# Side-chain replacements in a minibinder against YbgF

The target was the Tol-pal system protein YbgF from Hyphomicrobiales.

Target sequence (possibly a single domain): MATLPPGGGPKDQYDLGYGYVLRKDYPLAEQTFRDFLRRYPGDRLALDAQYWLGESLFLQKNFREAADAFLVLTQKAGTNPKGADAFLRLGQSLAALNQKDMACASFAQVGARYPRASVNVKQAVEREQKRVHCL

Starting binder sequence: SEAEKQKRIRELKLEILVFKELEKRFKAALAAGDGEDAETYKKGIRGAKKHIKEKQEELAEVKAS

A model of the two together, with the target as the first chain:
């Protein structure tokens, strides 16, 4: 089920969606996290739910909707480290849509806005910039 | 079919909105930066404008079909 019965809380809805991610059921993960964000938009897990919504769309190869979801996350994240992950995935989504120049612009924002991003994210950005030929 | 046509119209409208927001974000990044990534952001702005124009033209053709 993509939505818990009435009486479930945001943590339970989040855990349901993440369980679908672990099982690679990305359509159900997508639906479950959309329902989370509709029901609990102000919850402390909302940024994480937005990330997994985007990731689920990305893994389904729905790159236009993934770009939208990650763009929303970049707008909401502020200084939250998920913003770095969001710009990386936004760039990857744009690259998959054959939008090289926009992908490169998104990748550049990781370094400019998240200097303390994890080594893994920074390394992924560098690999993507080389793969796409951002120069 | 008419249902497929209306679905395509909705998809194009959504894509145009997303890319308009991307253009806005790249413009903001250009304005806020110290110039280091300026050409990268300018290329992104041009890419967004080109894509929006292409999708607006496609939208007009679908509506007229």
């Amino acid at each position: 089920m993509a939505t818990l019965p009435p009486g479930g809380g945001p943590k339970d809805q989040y855990d349901l969606g993440y369980g679908y991610v672990l099982r690679k059921d990305y359509p159900l993960a997508e639906q479950t996290f959309r329902d989370f964000l509709r029901r609990y938009p102000g919850d402390r897990l909302a940024l994480d739910a937005q990330y997994w919504l985007g990731e689920s769309l990305f893994l389904q190869k729905n790159f236009r909707e993934a770009a939208d979801a990650f763009l929303v996350l970049t707008q909401k994240a502020g200084t939250n480290p998920k913003g770095a992950d969001a710009f990386l995935r936004l760039g990857q989504s744009l690259a998959a849509l054959n939008q090289k120049d926009m992908a490169c612009a998104s990748f550049a924002q990781v370094g400019a806005r998240y200097p303390r991003a994890s080594v893994n994210v920074k390394q992924a950005v560098e690999r993507e910039q080389k793969r796409v030929h951002c120069l | 079919s008419e249902a497929e046509k209306q679905k395509r119209i909705r998809e194009l409208k959504l894509e145009i909105l997303v890319f308009k927001e991307l253009e806005k974000r790249f413009k903001a990044a250009l304005a806020a930066g110290d110039g280091e990534d300026a050409e990268t952001y300018k290329k992104g702005i041009r890419g967004a404008k080109k894509h929006i124009k292409e999708k607006q033209e496609e939208l007009a053709e679908v509506k007229a079909s």

No experiments stand behind these structures and outcomes; all are computed predictions.

## Trial 1

The starting design served as the first reference, the design to beat. Its first helix received L to A at position 22, where leucine had rested against target L71, L90 and L94. In this variant, predicted recognition of the target was far poorer. No reliable binding arrangement emerged, probably because alanine was too short to cover that hydrophobic patch.

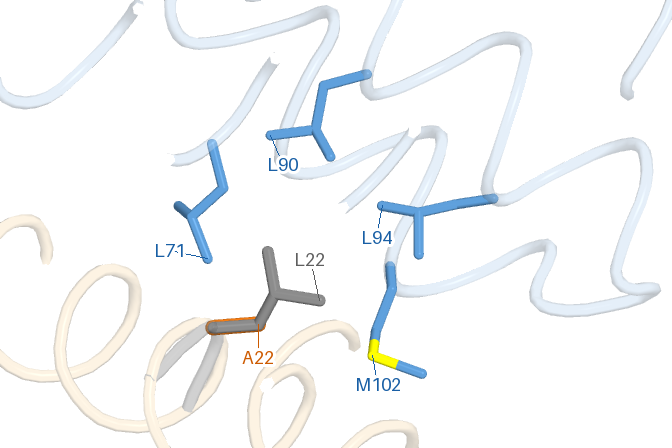
L to A at position 22, overlaid on the earlier pose near target L71, L90 and L94 (old side chain gray, new orange, target blue). Each close-up shows one of several predicted models, with close polar atoms joined by dashes; the description keeps to bonds found in a majority of the models.

## Trial 2

The replacement was R to L at position 25, in the first helix, where arginine had hydrogen-bonded to target T74 and lain near target R113. The change favored predicted binding, and this design became the reference. Leucine packed against target F87. Binder Y41 gained a hydrogen bond to target Q109, while binder E21 lost its hold on target L71 and Q75. Trading repulsion between positive charges for hydrophobic contact likely outweighed the losses.

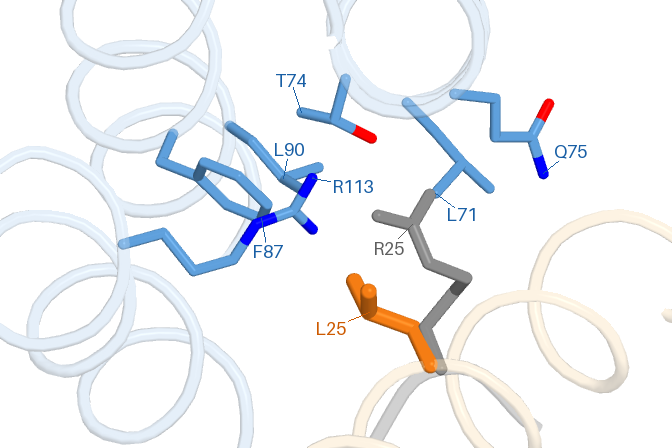
R to L at position 25, with target T74, F87 and R113.

## Trial 3

Next came E to W at position 21, a first-helix glutamate that only grazed target L71 and Q75. When tryptophan went in, predicted affinity fell sharply. The ring met target L71, but binder D37 lost contact with target A108, suggesting that the bulk disturbed the fit elsewhere.

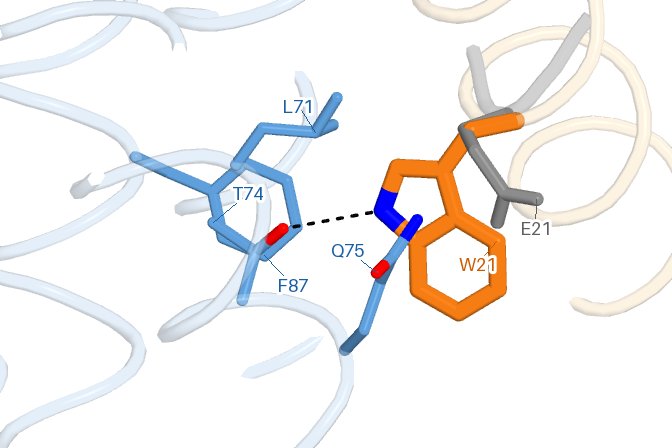
E to W at position 21, with the old binder overlaid on the new pose near target L71 and Q75.

## Trial 4

The second helix received G to M at position 44, where glycine had lightly touched target D101, M102 and A105. Swapped into the reference, methionine severely impaired modelled binding. The binder could not be placed with confidence, perhaps because this helix had approached the target too closely to accommodate a long side chain.

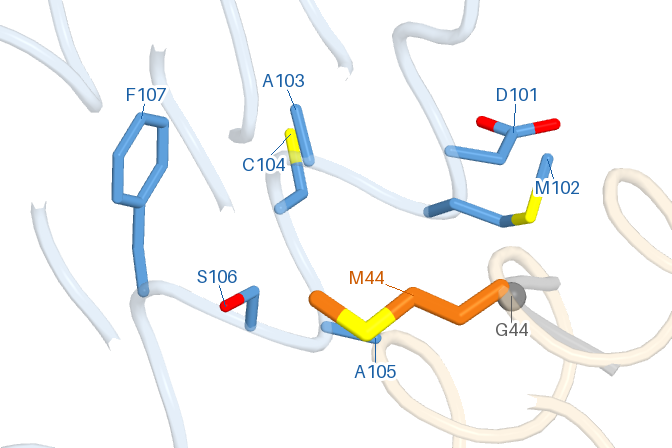
G to M at position 44, overlaid on the earlier pose near target D101, M102 and A105.

## Trial 5

G to S at position 44 put a small polar group beside the same target residues. In the serine variant, predicted recognition was poorer. Serine contacted target M102 and binder F26 reached target S106, but binder Y41 lost its packing against target Q109. Even a small side chain apparently crowded this site.

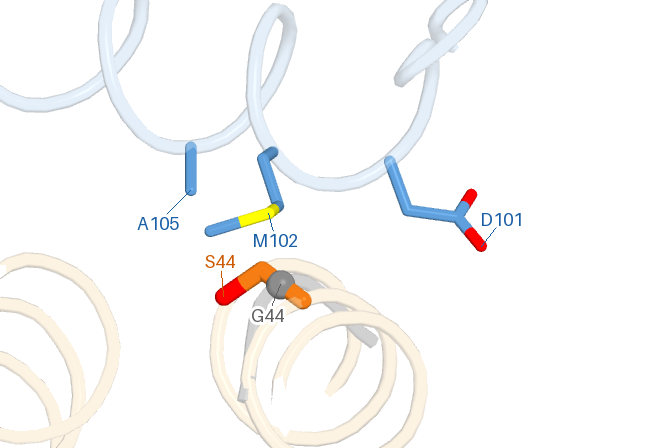
G to S at position 44, with target D101, M102 and A105.

## Trial 6

G to W at position 44 exchanged that lightly touching glycine for the largest side chain. This strongly disfavored predicted binding. The binder adopted a different pose, with tryptophan against target A67, D68, L71 and L94 and hydrogen-bonded to D68. Presumably the ring could not fit the original arrangement.

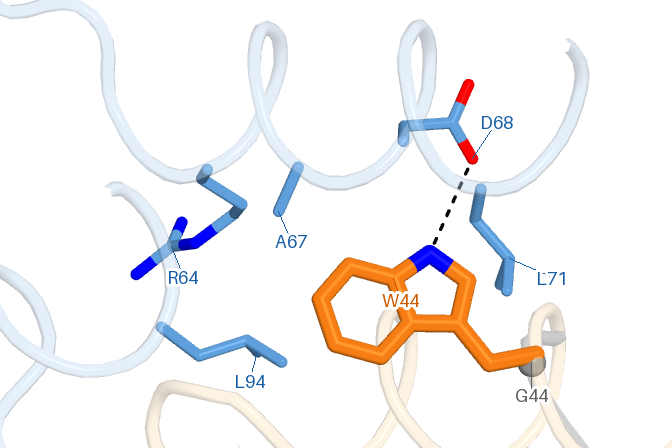
G to W at position 44, with the old binder overlaid on the new pose near target A67, D68, L71 and L94.

## Trial 7

The first helix received F to W at position 19, where phenylalanine had lain against target L94 and M102. With tryptophan in place, expected affinity dropped steeply. The pose shifted, the new ring meeting target D12, D15 and L16. Binder T40 left target A105, and binder H51 lost its hydrogen bond to target Q99. The original site was probably too small for a double ring.

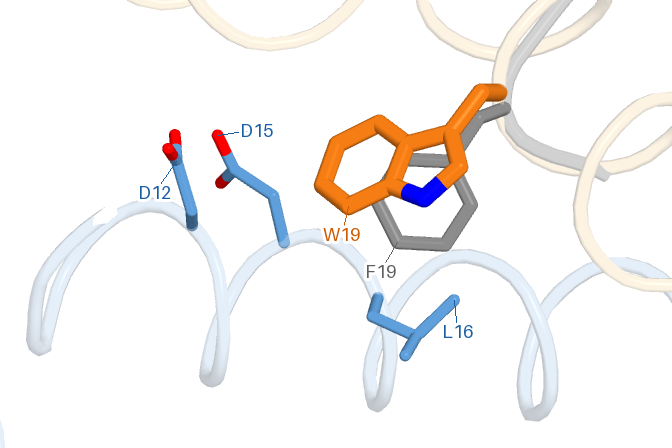
F to W at position 19, with the old binder overlaid on the new pose near target D12, D15 and L16.

## Trial 8

Y to D at position 41 replaced a second-helix tyrosine that covered target A105, A108 and Q109 and hydrogen-bonded to Q109. Introduced into the reference, aspartate greatly weakened computed binding. No dependable pose remained, likely because a short, charged side chain could supply neither the ring's surface nor its reach.

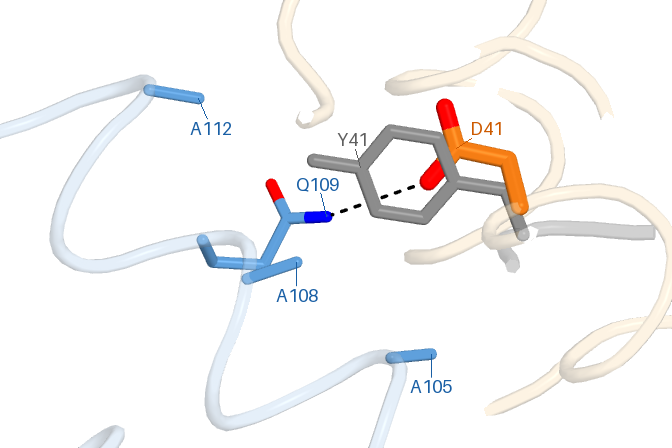
Y to D at position 41, with target A105, A108 and Q109.

## Trial 9

A to L at position 29 enlarged a first-helix residue that just brushed target Q109. In the leucine variant, predicted recognition was much poorer. Leucine packed against Q109, but binder D37 and Y41 lost target A108, and binder T40 lost target C104. The added bulk may have propped the neighboring helix away.

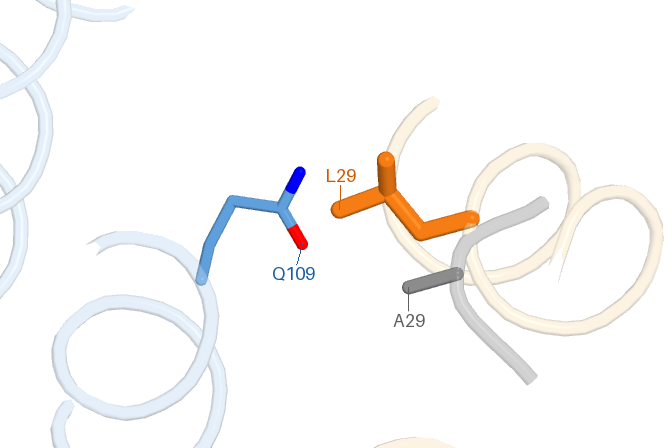
A to L at position 29, with target Q109.

## Trial 10

F to Y at position 26 added a hydroxyl to a first-helix ring seated on target M102 and A105. This replacement heavily disfavored modelled binding. The binder's placement became uncertain, plausibly because a snug, nonpolar site offered the hydroxyl neither room nor a suitable partner.

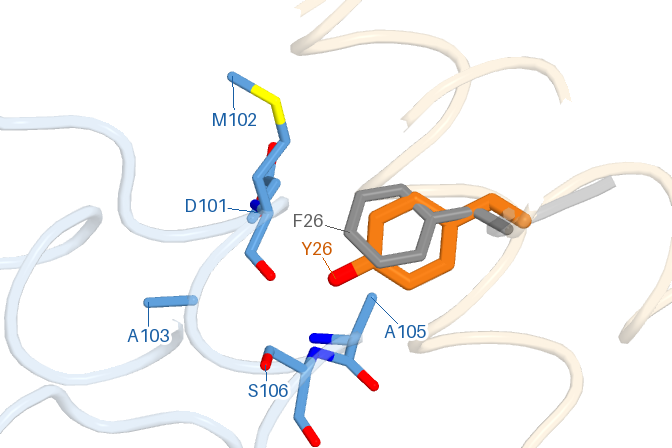
F to Y at position 26, overlaid on the earlier pose near target M102 and A105.

## Trial 11

L to A at position 25 shortened the side chain lying against target F87. When alanine went in, predicted affinity fell. It merely skimmed target Q109, suggesting that leucine had contributed useful packing beyond simply removing arginine's charge.

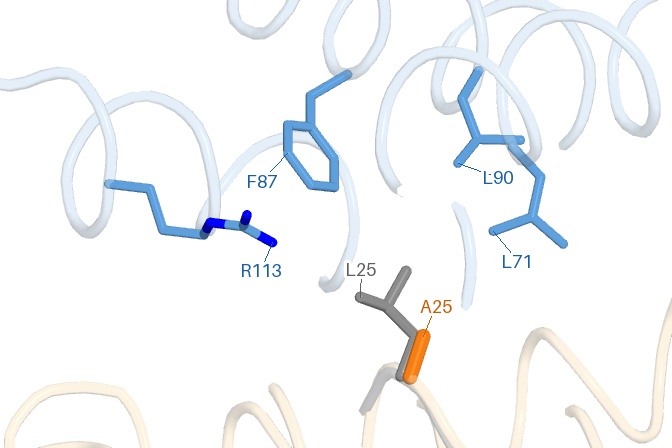
L to A at position 25, with target L71, F87 and L90.

## Trial 12

The loop between the binder's helices received D to N at position 37, where aspartate had touched target A108. Swapped into the reference, asparagine boosted predicted binding and was carried forward. It kept that contact; binder E21 regained its hydrogen bond to target Q75, while binder H51 lost packing against target Q99. A neutral amide was probably easier than a charge to shield from water beside alanine.

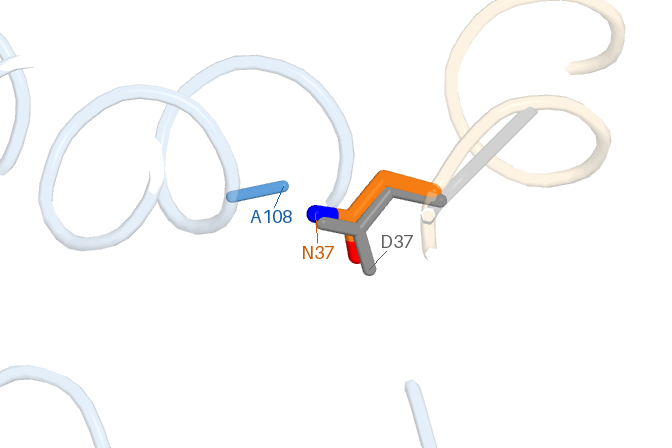
D to N at position 37, with target A108.

## Trial 13

H to S at position 51 replaced a second-helix histidine hydrogen-bonded to target Q99. In the serine variant, predicted recognition was better, making it the reference. Serine preserved the bond. Binder E11 and L14 gained contact with target R64, although binder R8 also neared that like charge and binder L22 lost target L71 and L90. The smaller residue may have let the binder settle differently.

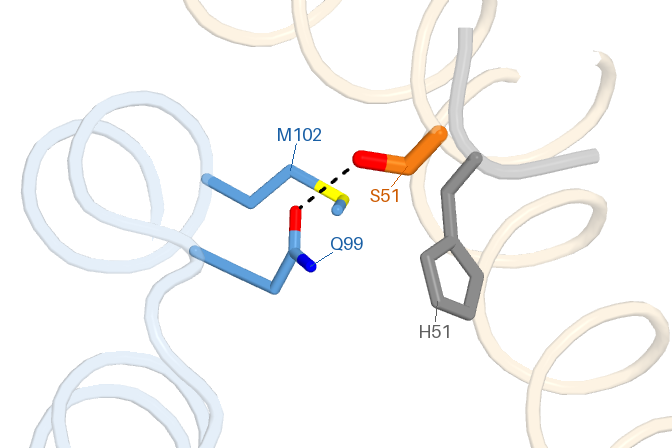
H to S at position 51, with target Q99 and M102.

## Trial 14

The first helix received E to Y at position 11, where glutamate had packed against target R64 and formed a salt bridge with it. The influence on predicted binding was roughly neutral, and the reference stood. Tyrosine kept only the packing, so either the bridge mattered little or the ring compensated.

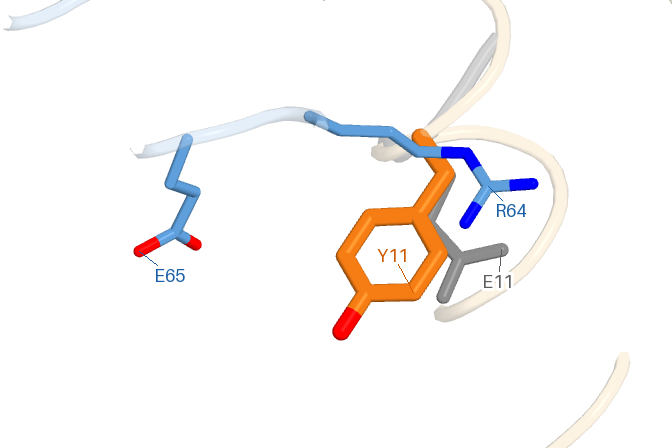
E to Y at position 11, with target R64 and E65.

## Trial 15

F to M at position 26 exchanged the ring on target M102 and A105 for a flexible chain. With methionine in place, expected affinity held about level, and phenylalanine stayed. Methionine retained the A105 contact, while binder Y41 lost its hydrogen bond to target Q109. Taken with tyrosine's result, this suggested that nonpolar character mattered more than aromaticity.

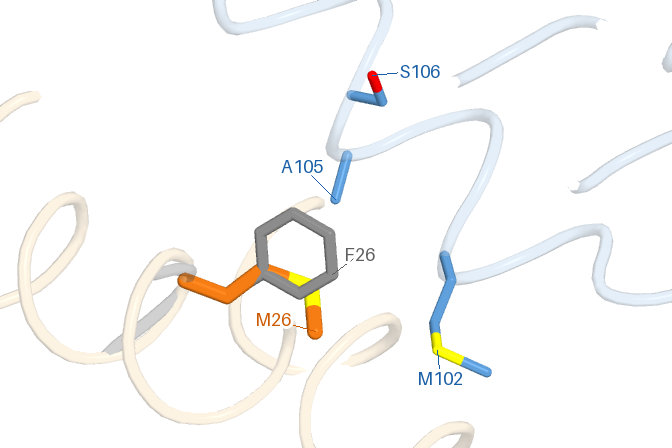
F to M at position 26, with target M102, A105 and S106.

## Trial 16

L to V at position 25 trimmed a leucine that now touched target F87 and Q109. Placed in the reference, valine hardly altered computed binding and was not kept. It only grazed target L71, F87 and Q109, so the contacts did not explain why it was tolerated when alanine, in an earlier reference, was not.

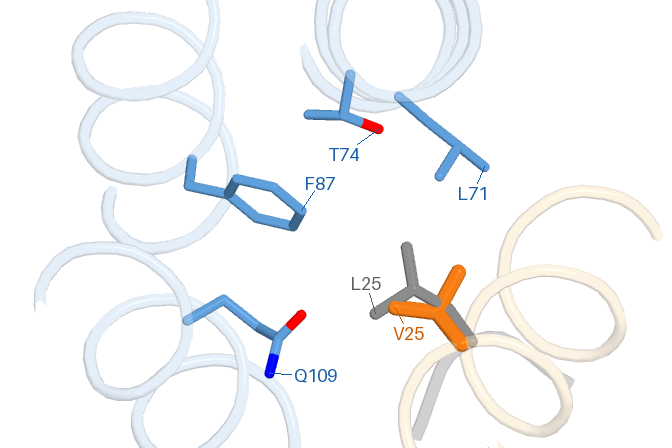
L to V at position 25, with target L71, F87 and Q109.

## Trial 17

N to D at position 37 restored the charge on the loop residue touching target A108. In the aspartate variant, predicted recognition was poorer, so asparagine remained. The contact persisted, again pointing to charge as the likely cost.

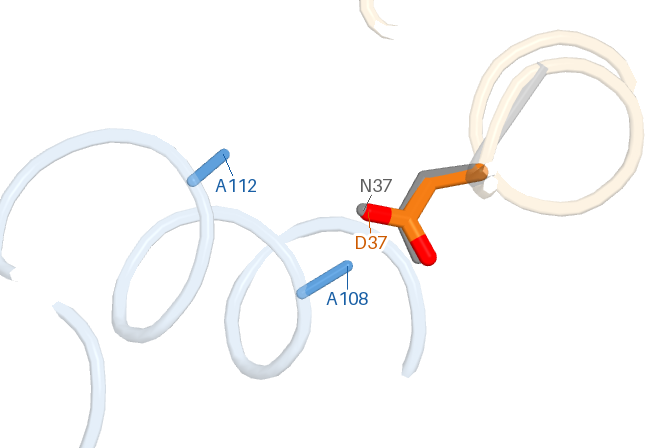
N to D at position 37, with target A108 and A112.

## Trial 18

F to H at position 19 replaced a ring that now met target L94, Q99 and M102. The change was about neutral for predicted binding and was not adopted. Histidine kept the Q99 and M102 contacts, though binder S51 lost its hydrogen bond to Q99. Unlike tryptophan, a single ring apparently fitted.

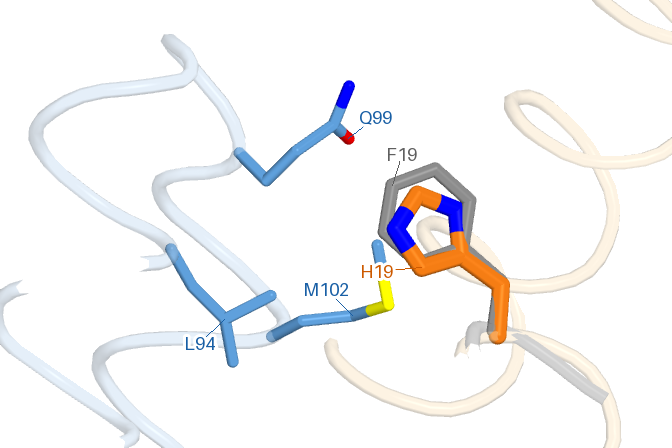
F to H at position 19, with target L94, Q99 and M102.

## What the target wanted from a binder

The best design combined R to L at position 25, D to N at position 37 and H to S at position 51. It was predicted to bind far better than the start, with a confidently modelled interface.

Final binder sequence: SEAEKQKRIRELKLEILVFKELEKLFKAALAAGDGENAETYKKGIRGAKKSIKEKQEELAEVKAS

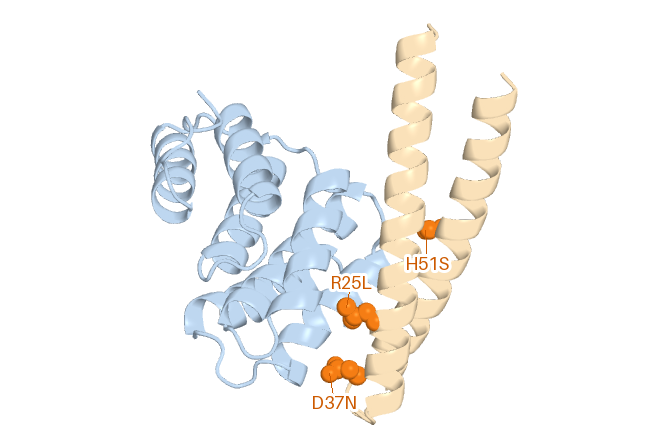
The final complex, with the target pale blue, the binder pale orange and side chains differing from the start as orange spheres.

The predictions favored a largely hydrophobic center on the binder: leucine at 22 against target L94, leucine or valine at 25 near target F87, phenylalanine or methionine at 26 on target A105, and phenylalanine or histidine at 19 by target M102. Around it, they preferred tyrosine at 41 against target Q109, neutral asparagine at 37 beside target A108, serine at 51 bonding to target Q99, and glycine at 44. Position 11 accepted glutamate or tyrosine.

They disfavored every side chain tried at 44, added bulk at 19, 21 and 29, a ring hydroxyl at 26, alanine at 22 or 25, arginine at 25, and aspartate at 37 or 41.